The target was a DinB family protein from Bacteroidota.

Target sequence: MKTEIISKNTLLEHWLGHRNLTRQTIDRFPEEELFNFKVEGMRPFAAMVKELLGIAVPGLQEIVDNKSGELDENLNYSTKAQLLQAWDEATPQIIELFGKIPEDRFTEEFNLFGQYKSPIIHSILYFIDNEIHHRGQGYVYLRLLGIEPPFFWERE

Starting minibinder sequence: MNFYQRLAILARRIARKMGTPPNYRVLLRLLRLPEDASDQEFYDVLAEQLGEEMARELMEELEAAEAAQ

Predicted structure:
């Protein structure tokens, strides 16, 4: 059954564009500030990136396996190069895992990480929404550091 | 091998040949193919966009990658 609003490939293209922009955003941070700069009550941008890395691929894997599981243990990335490499490695994993989910499963309920029961499409949108949300926080951080963030529409 | 595995492999192989990072989004958009697209359909788009020689090389690399699975 095909969707009435957005196709599977159009959704993937949308997400990949955002992943390109998030990658550029990570790359704009100087290494020290990526890991240590924050405003009161918030985390450094590296901590936000680690959260994103710990959610999308493991969440897609659970959906593909149709089996709720435990999140990965701690993500120990301590350099900008490690974060960028992990980000770059995650993108083809997302493509392949996303591709394994038949379109007719998107409306099925799944209990993501054993805690968040919702239709699979809502979990996928959450992966995208969470990335965009934290990238926006990264944009504010870059501006406070006197660094221009990537242009919002430059998602190639 | 399914469409998405082909997409990921092609993007990395094109990037290697061009000396650039892979751009999965640009390739997905350029292909404009359904997920049940045939090898001939992949070749036709690649040949139009990148030339017949590179398209032939890329399709051979896809076949080799599939055979290794």
């Amino acid at each position: 059954m095909k969707t009435e609003i957005i196709s599977k490939n159009t959704l993937l293209e949308h997400w990949l564009g955002h992943r390109n922009l998030t990658r550029q955003t990570i790359d704009r941070f100087p290494e020290e500030e990526l890991f240590n700069f924050k405003v009161e009550g918030m985390r450094p941008f590296a901590a936000m990136v680690k959260e994103l890395l710990g959610i999308a691929v493991p969440g897609l894997q659970e959906i593909v396996d149709n089996k709720s599981g435990e999140l990965d243990e701690n993500l120990n990335y301590s350099t900008k190069a490690q974060l960028l490499q992990a980000w770059d490695e995650a993108t083809p994993q997302i493509i392949e895992l996303f591709g394994k989910i038949p379109e007719d499963r998107f409306t099925e309920e799944f209990n993501l990480f054993g805690q968040y029961k919702s239709p699979i499409i809502h979990s996928i949108l959450y992966f995208i929404d969470n990335e965009i949300h934290h990238r926006g926080q990264g944009y504010v951080y870059l501006r406070l550091l006197g660094i221009e963030p990537p242009f919002f529409w430059e998602r190639e | 091998m399914n469409f998405y595995q082909r997409l990921a492999i092609l993007a990395r192989r094109i990037a290697r040949k061009m000396g650039t990072p892979p751009n999965y989004r640009v390739l997905l958009r350029l292909l404009r193919l359904p997920e049940d697209a045939s090898d001939q359909e992949f070749y036709d788009v690649l040949a139009e966009q990148l030339g017949e020689e590179m398209a032939r090389e890329l399709m051979e690399e896809l076949e080799a990658a599939e055979a290794a699975q």

Every effect reported here was judged from a predicted interface, so structures and outcomes alike were computed rather than measured.

Mutation of binder Leu28 to Lys was a large loss for predicted binding. Leu28, on helix 2, had rested against target Leu12 and Glu13, whereas the mutant could not be placed reliably on the target. Lysine may have been a poor substitute for the branched, nonpolar leucine at this site. The starting design remained the current lead.

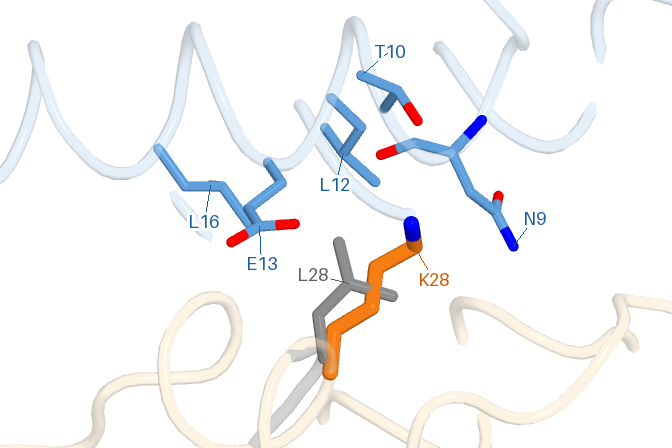
Binder Leu28 (gray) to Lys (orange), overlaid on the earlier pose, with target residues including Leu12, Glu13 and Leu16 in blue. In every panel, a dashed line is a polar contact in that particular model; only those that persist from model to model count as bonds in the text.

The design with Tyr4 to Asp and Val26 to His was a much weaker predicted hit than the current lead. Binder Tyr4, on helix 1, had contacted target Lys8, Asn9, Leu12, Ile95 and Gly99 and hydrogen-bonded to Asn9, while Val26, on helix 2, had only grazed target Glu156. No dependable complex emerged. Loss of the aromatic ring was the likelier cause, although the mutations were not separated.

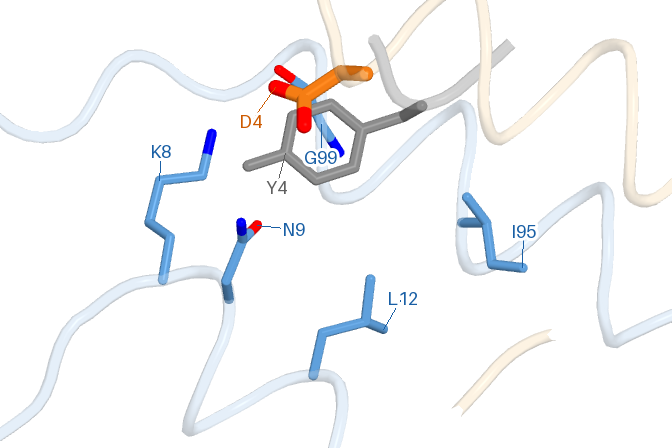
Binder Tyr4 to Asp, with target Lys8, Asn9, Leu12, Ile95 and Gly99.

Predicted affinity for the Arg25 to His design stayed about the same, and the mutation was not kept. On helix 2, histidine preserved the packing against target Glu13, Leu16 and Gly17, but exchanged a salt bridge with Glu13 for a hydrogen bond to the backbone of target Arg155. That salt bridge therefore appeared replaceable.

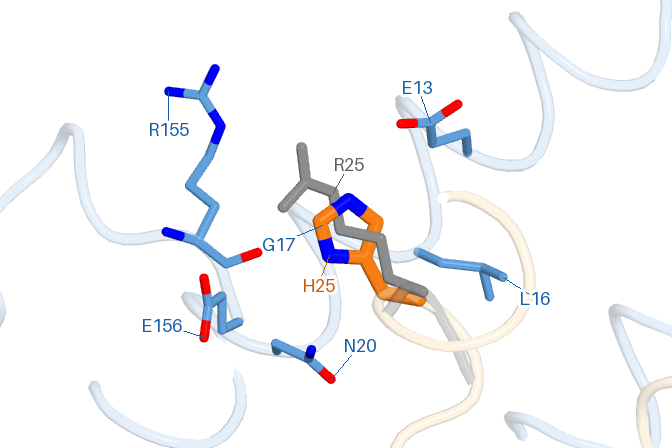
Binder Arg25 to His, with target residues including Glu13, Leu16, Gly17 and Arg155.

According to the model, Leu7 to Ile likely diminished binding, and the current lead was retained. Leu7, on binder helix 1, had made only marginal contact with target Ile95, yet the mutant's position on the target became uncertain. So small a contact did not explain the result.

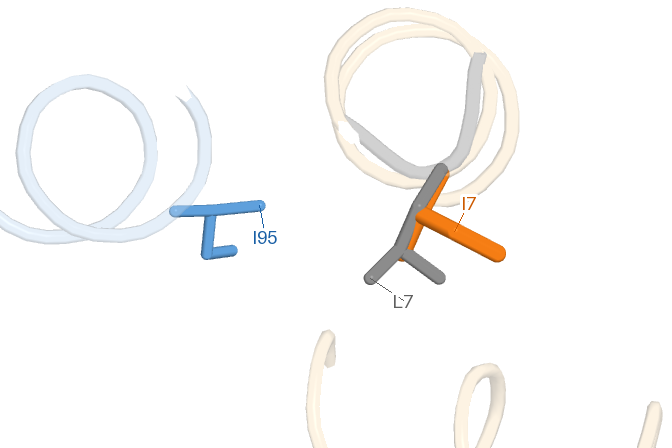
Binder Leu7 to Ile, with target Ile95.

For Tyr4 to Arg together with Tyr24 to Phe, the direction of predicted binding was sharply downward. Binder Tyr24, on helix 2, had lain against target Leu16, Thr91, Pro92 and Ile95, and no reliable arrangement was found for the mutant. Phenylalanine preserved that ring, whereas arginine replaced the one beside target Leu12 and Ile95 with a charged group, making binder position 4 the more plausible cause. Neither mutation was kept.

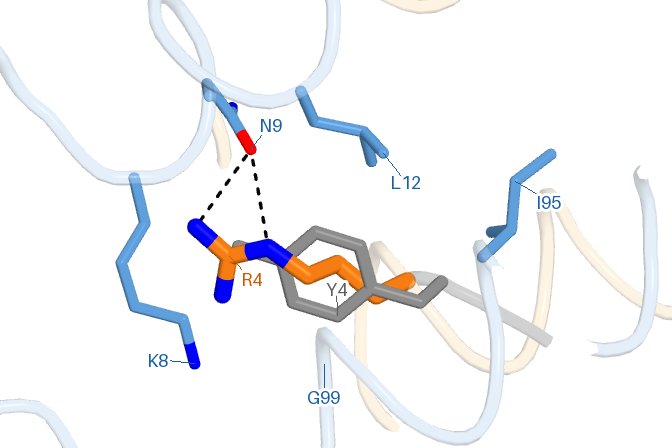
Binder Tyr4 to Arg, with target Lys8, Asn9, Leu12, Ile95 and Gly99.

Introducing Leu28 to Phe and Glu35 to Asp into the binder greatly decreased its predicted affinity, and both were dropped. The model gave no trustworthy placement. A rigid ring may have fitted poorly against target Leu12 and Glu13, or shortening binder loop residue Glu35 may have broken its salt bridge with target Lys8.

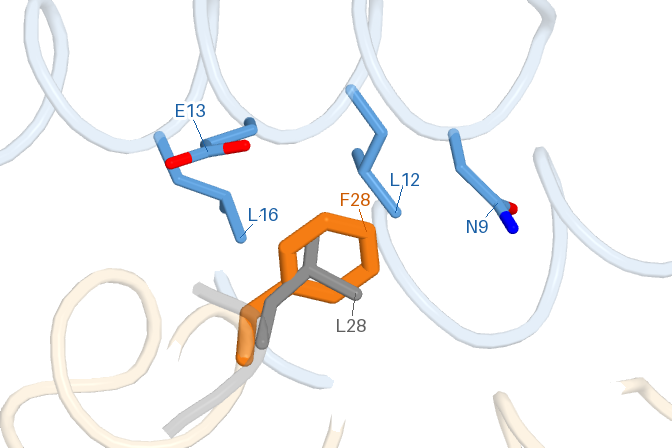
Binder Leu28 to Phe, with target Asn9, Leu12, Glu13 and Leu16.

The combination of Phe3 to Val and Leu33 to Val was predicted to be binding-neutral and was not retained. Both binder residues had brushed target Asn9. Val3, on helix 1, still did, but Val33, in a loop, made no lasting contact. The binder shifted, and new packing of its Ala8 against target Ile95 and Glu96 may have offset contacts lost by its Tyr4 and Gln5.

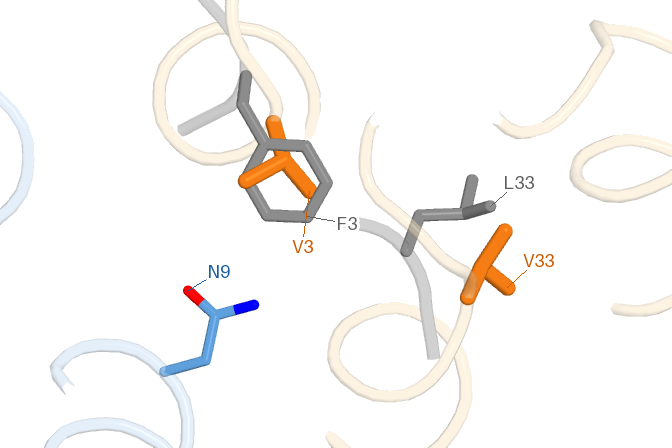
Binder Phe3 to Val and Leu33 to Val, with target Asn9.

The design with Pro21 to Asn was a stronger predicted hit than the current lead and replaced it. Pro21, on helix 2, had no consistent partner, whereas asparagine lay against target Arg23. The binder moved, bringing its Ala8 against target Ile95 and Glu96 and its Arg12 into a salt bridge with Glu96, while its Tyr4 left Ile95 and its Asn23 lost a hydrogen bond to target Asn20. Relief of proline's backbone constraint may have permitted this resettling.

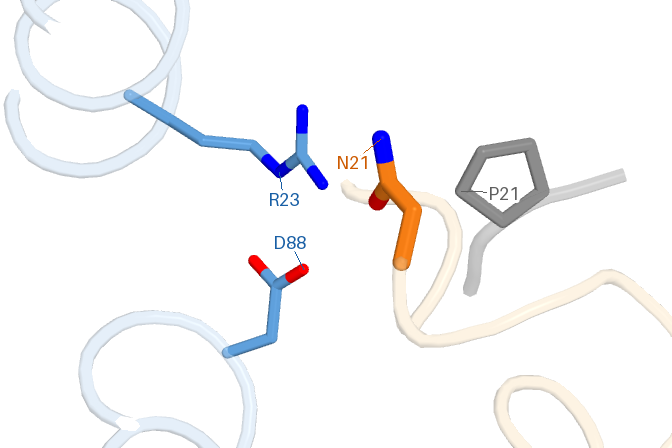
Binder Pro21 to Asn, with target Arg23 and Asp88.

Predicted affinity for the design with Ala11 to Phe and Leu27 to Val went up, making it the current lead. On helix 1, Ala11 had reached only target Pro92, while phenylalanine also covered target Thr91. Binder position 27, on helix 2, remained peripheral, and binder Tyr4 regained target Ile95 while leaving Lys8. Broader nonpolar packing by the ring was a plausible explanation, but neither mutation was tested alone.

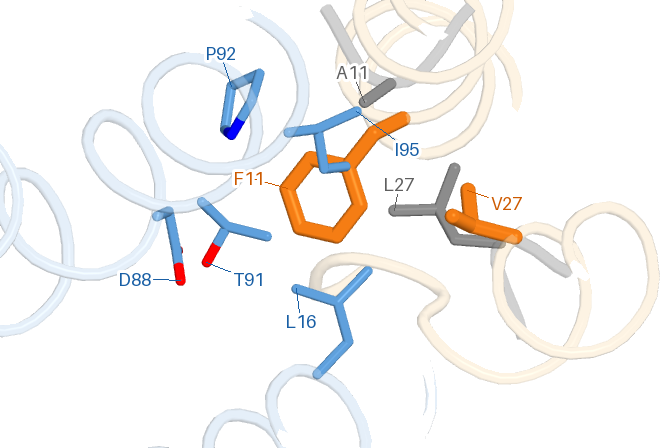
Binder Ala11 to Phe and Leu27 to Val, with target Leu16, Asp88, Thr91, Pro92 and Ile95.

The model indicated that Phe11 to Tyr with Leu28 to Arg likely diminished binding, so the pair was set aside. Tyrosine kept the contacts with target Thr91 and Pro92. Arginine kept those that leucine now made with target Glu13, Leu16, Gly17 and Glu156, and added hydrogen bonds to the target backbone at Arg155 and Glu156. These contacts did not account for the decline.

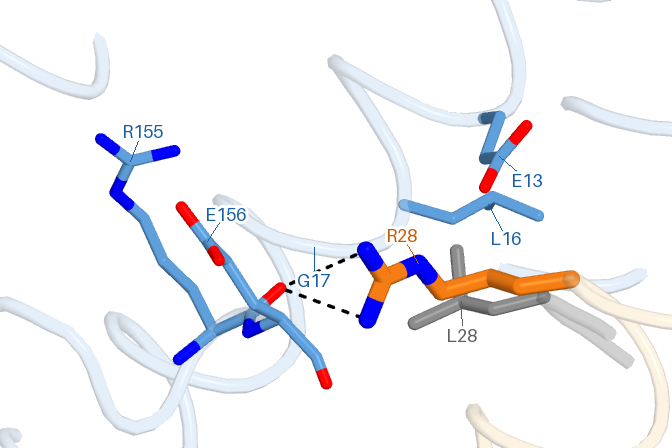
Binder Leu28 to Arg, with target Glu13, Leu16, Gly17, Arg155 and Glu156.

With Ala8 to Val and Phe11 to Arg, computed binding moved steeply downward, leaving the current lead in place. Valine extended the reach of binder position 8 from target Pro92 to Ile95 and Glu96, but Arg11 only skimmed target Asp88 and Thr91. Loss of the ring over target Thr91 and Pro92 may have been responsible, although crowding by valine could not be excluded.

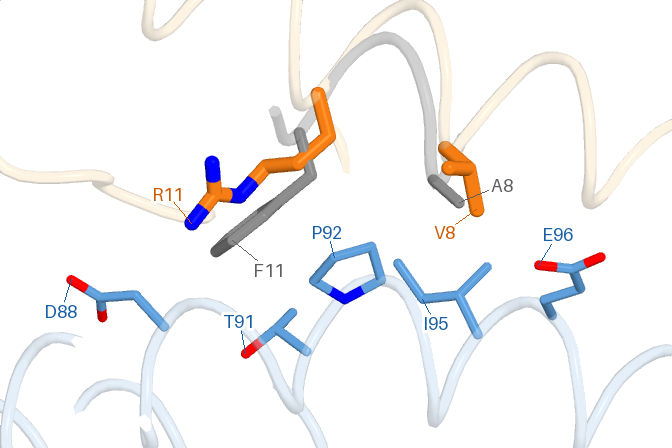
Binder Ala8 to Val and Phe11 to Arg, with target Asp88, Thr91, Pro92, Ile95 and Glu96.

Introducing Pro22 to Ala and Leu28 to Arg increased the binder's predicted affinity, and both were carried forward. On helix 2, Ala22 gave up proline's contact with target Asp88. Arg28 lay along target Glu13, Leu16 and Gly17 and hydrogen-bonded to the target backbone at Glu13 and Arg155, which a leucine side chain could not do. Binder Phe11 also reached target Ile95, binder Thr20 met target Arg23, and binder Asn21 hydrogen-bonded to target Asn20. Because Arg28 had fared worse alongside Tyr11, the difference suggested a cost from that tyrosine, a benefit from Ala22, or both.

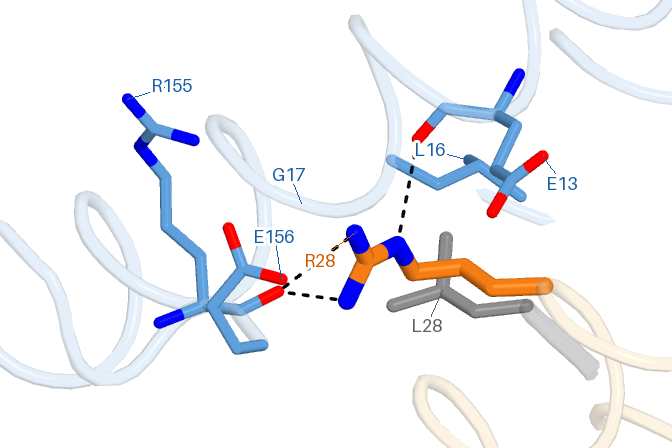
Binder Leu28 to Arg, shown among target Glu13, Leu16, Gly17, Arg155 and Glu156.

Phe3 to Asn combined with Arg12 to Pro was a large loss for modelled binding and was discarded. Binder position 3 lost its faint contact with target Asn9. Pro12 still touched target Pro92 but could not form arginine's salt bridge with target Glu96. Lacking a backbone amide hydrogen, proline may also have distorted helix 1, which carried binder Tyr4, Ala8 and Phe11.

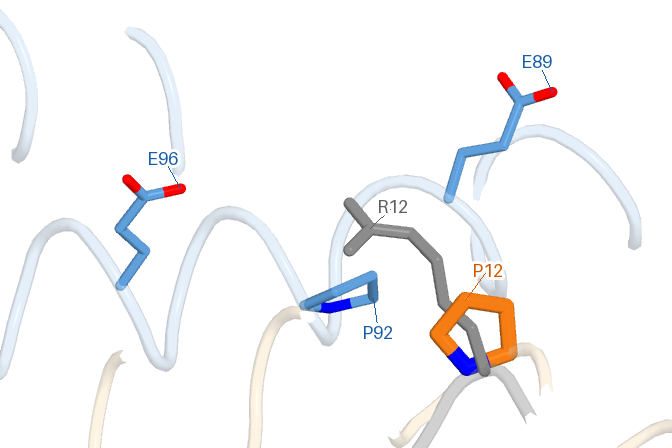
Binder Arg12 to Pro, with target Glu89, Pro92 and Glu96.

The design with Asn23 to Ala and Glu63 to Arg was a stronger predicted hit and became the current lead. Neither binder position, on helices 2 and 4 respectively, engaged the target consistently before or after. Binder Asn21 gained a hydrogen bond to target Gln24, while binder Phe11 left target Ile95 and binder Arg12 lost its salt bridge with target Glu96. The benefit was presumably indirect, perhaps through helix stability or overall charge.

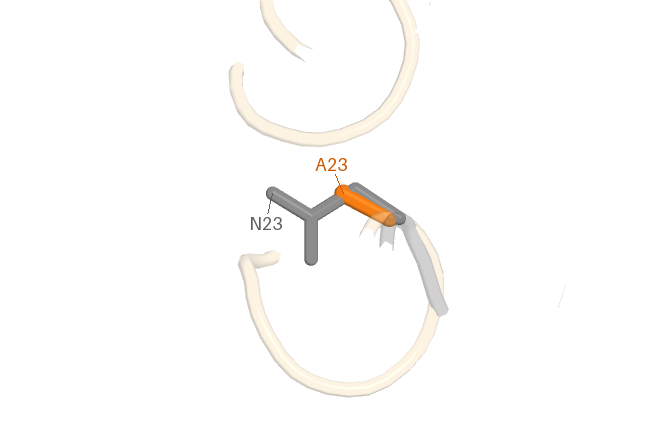
Binder Asn23 to Ala, with no target residue near enough to be drawn.

By the model's account, Phe3 to His with Ala8 to Thr likely diminished binding, and neither was adopted. His3, like phenylalanine, only grazed target Asn9. Thr8 kept alanine's contact with target Pro92 and replaced packing against target Glu96 with a hydrogen bond to its backbone. Binder Tyr4 lost packing against target Asn9 and Ile95, possibly because the branched threonine displaced helix 1.

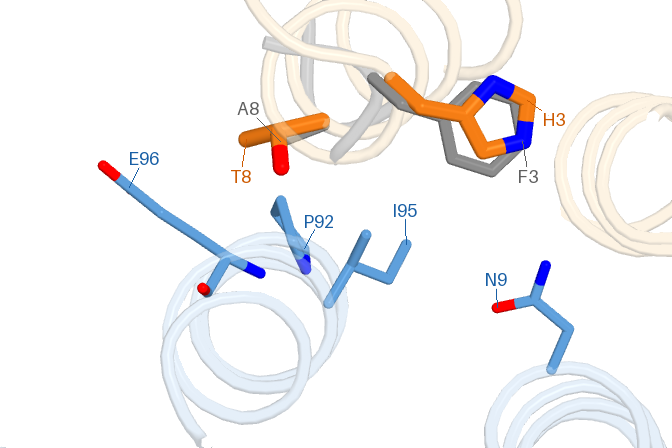
Binder Ala8 to Thr and Phe3 to His, with target Asn9, Pro92, Ile95 and Glu96.

For Tyr4 to Arg with Asn21 to His, the direction of expected binding was strongly downward, and the current lead stood. The binder adopted a different pose. Arg4 abandoned the site around target Asn9, Leu12, Ile95 and Gly99 for target Gln93 and a salt bridge with Glu96. His21 hydrogen-bonded to target Glu13 instead of Asn20 and Gln24. The new polar contacts apparently did not compensate for those given up.

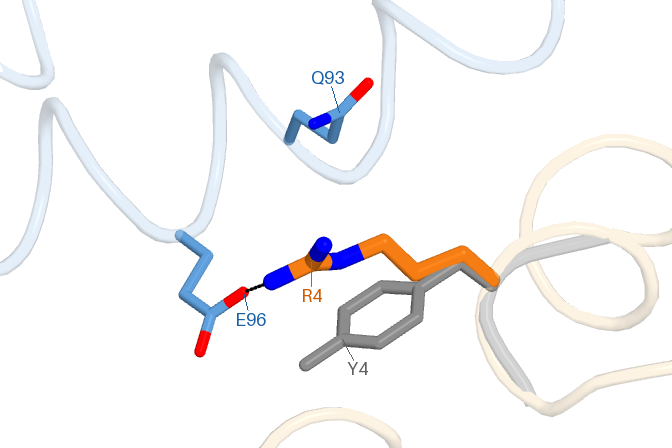
Binder Tyr4 to Arg, with the earlier binder overlaid on the new pose, beside target Gln93 and Glu96.

The best design overall carried Ala11 to Phe, Pro21 to Asn, Pro22 to Ala, Asn23 to Ala, Leu27 to Val, Leu28 to Arg and Glu63 to Arg. It was predicted to bind far better than the starting design, with a confidently modelled interface.

Final sequence: MNFYQRLAILFRRIARKMGTNAAYRVVRRLLRLPEDASDQEFYDVLAEQLGEEMARELMEELRAAEAAQ

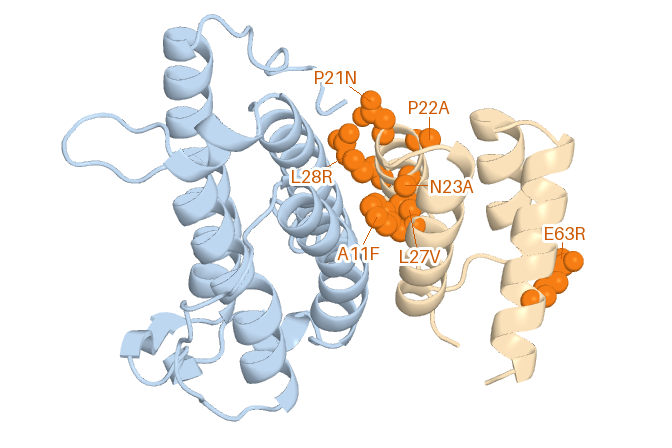
The final complex, with the target in pale blue, the binder in pale orange and side chains that differ from the start as orange spheres.

Taken together, the predictions favored aromatic side chains over the largely nonpolar surface formed by target Leu12, Leu16, Thr91, Pro92 and Ile95. On binder helix 1, this meant tyrosine at position 4, which also hydrogen-bonded to target Asn9, and phenylalanine at position 11, with a small alanine at position 8 between them. On helix 2, binder Tyr24 contacted target Leu16, Arg19, Asn20 and Thr91 and hydrogen-bonded to Thr91.

Around these rings, the predictions favored hydrogen-bonding side chains: binder Asn21 facing target Asn20 and Gln24, and binder Arg28, when accompanied by Ala22, reaching the target backbone at Glu13 and Arg155. Binder Leu31 covered target Asn9, Leu12 and Glu13, and binder Arg32 formed a salt bridge with Glu13, although neither was varied. Of the retained mutations, only Pro21 to Asn was tested in isolation.

The predictions disfavored designs with a charge at binder position 4 or 11, tyrosine at 11, a branched residue at 8 or proline at 12. In the starting design, they also disfavored isoleucine at 7 and lysine or phenylalanine at 28. Most of these preferences were inferred from paired mutations. Added hydrogen bonds or salt bridges did not by themselves ensure better predicted binding, particularly where aromatic packing was lost.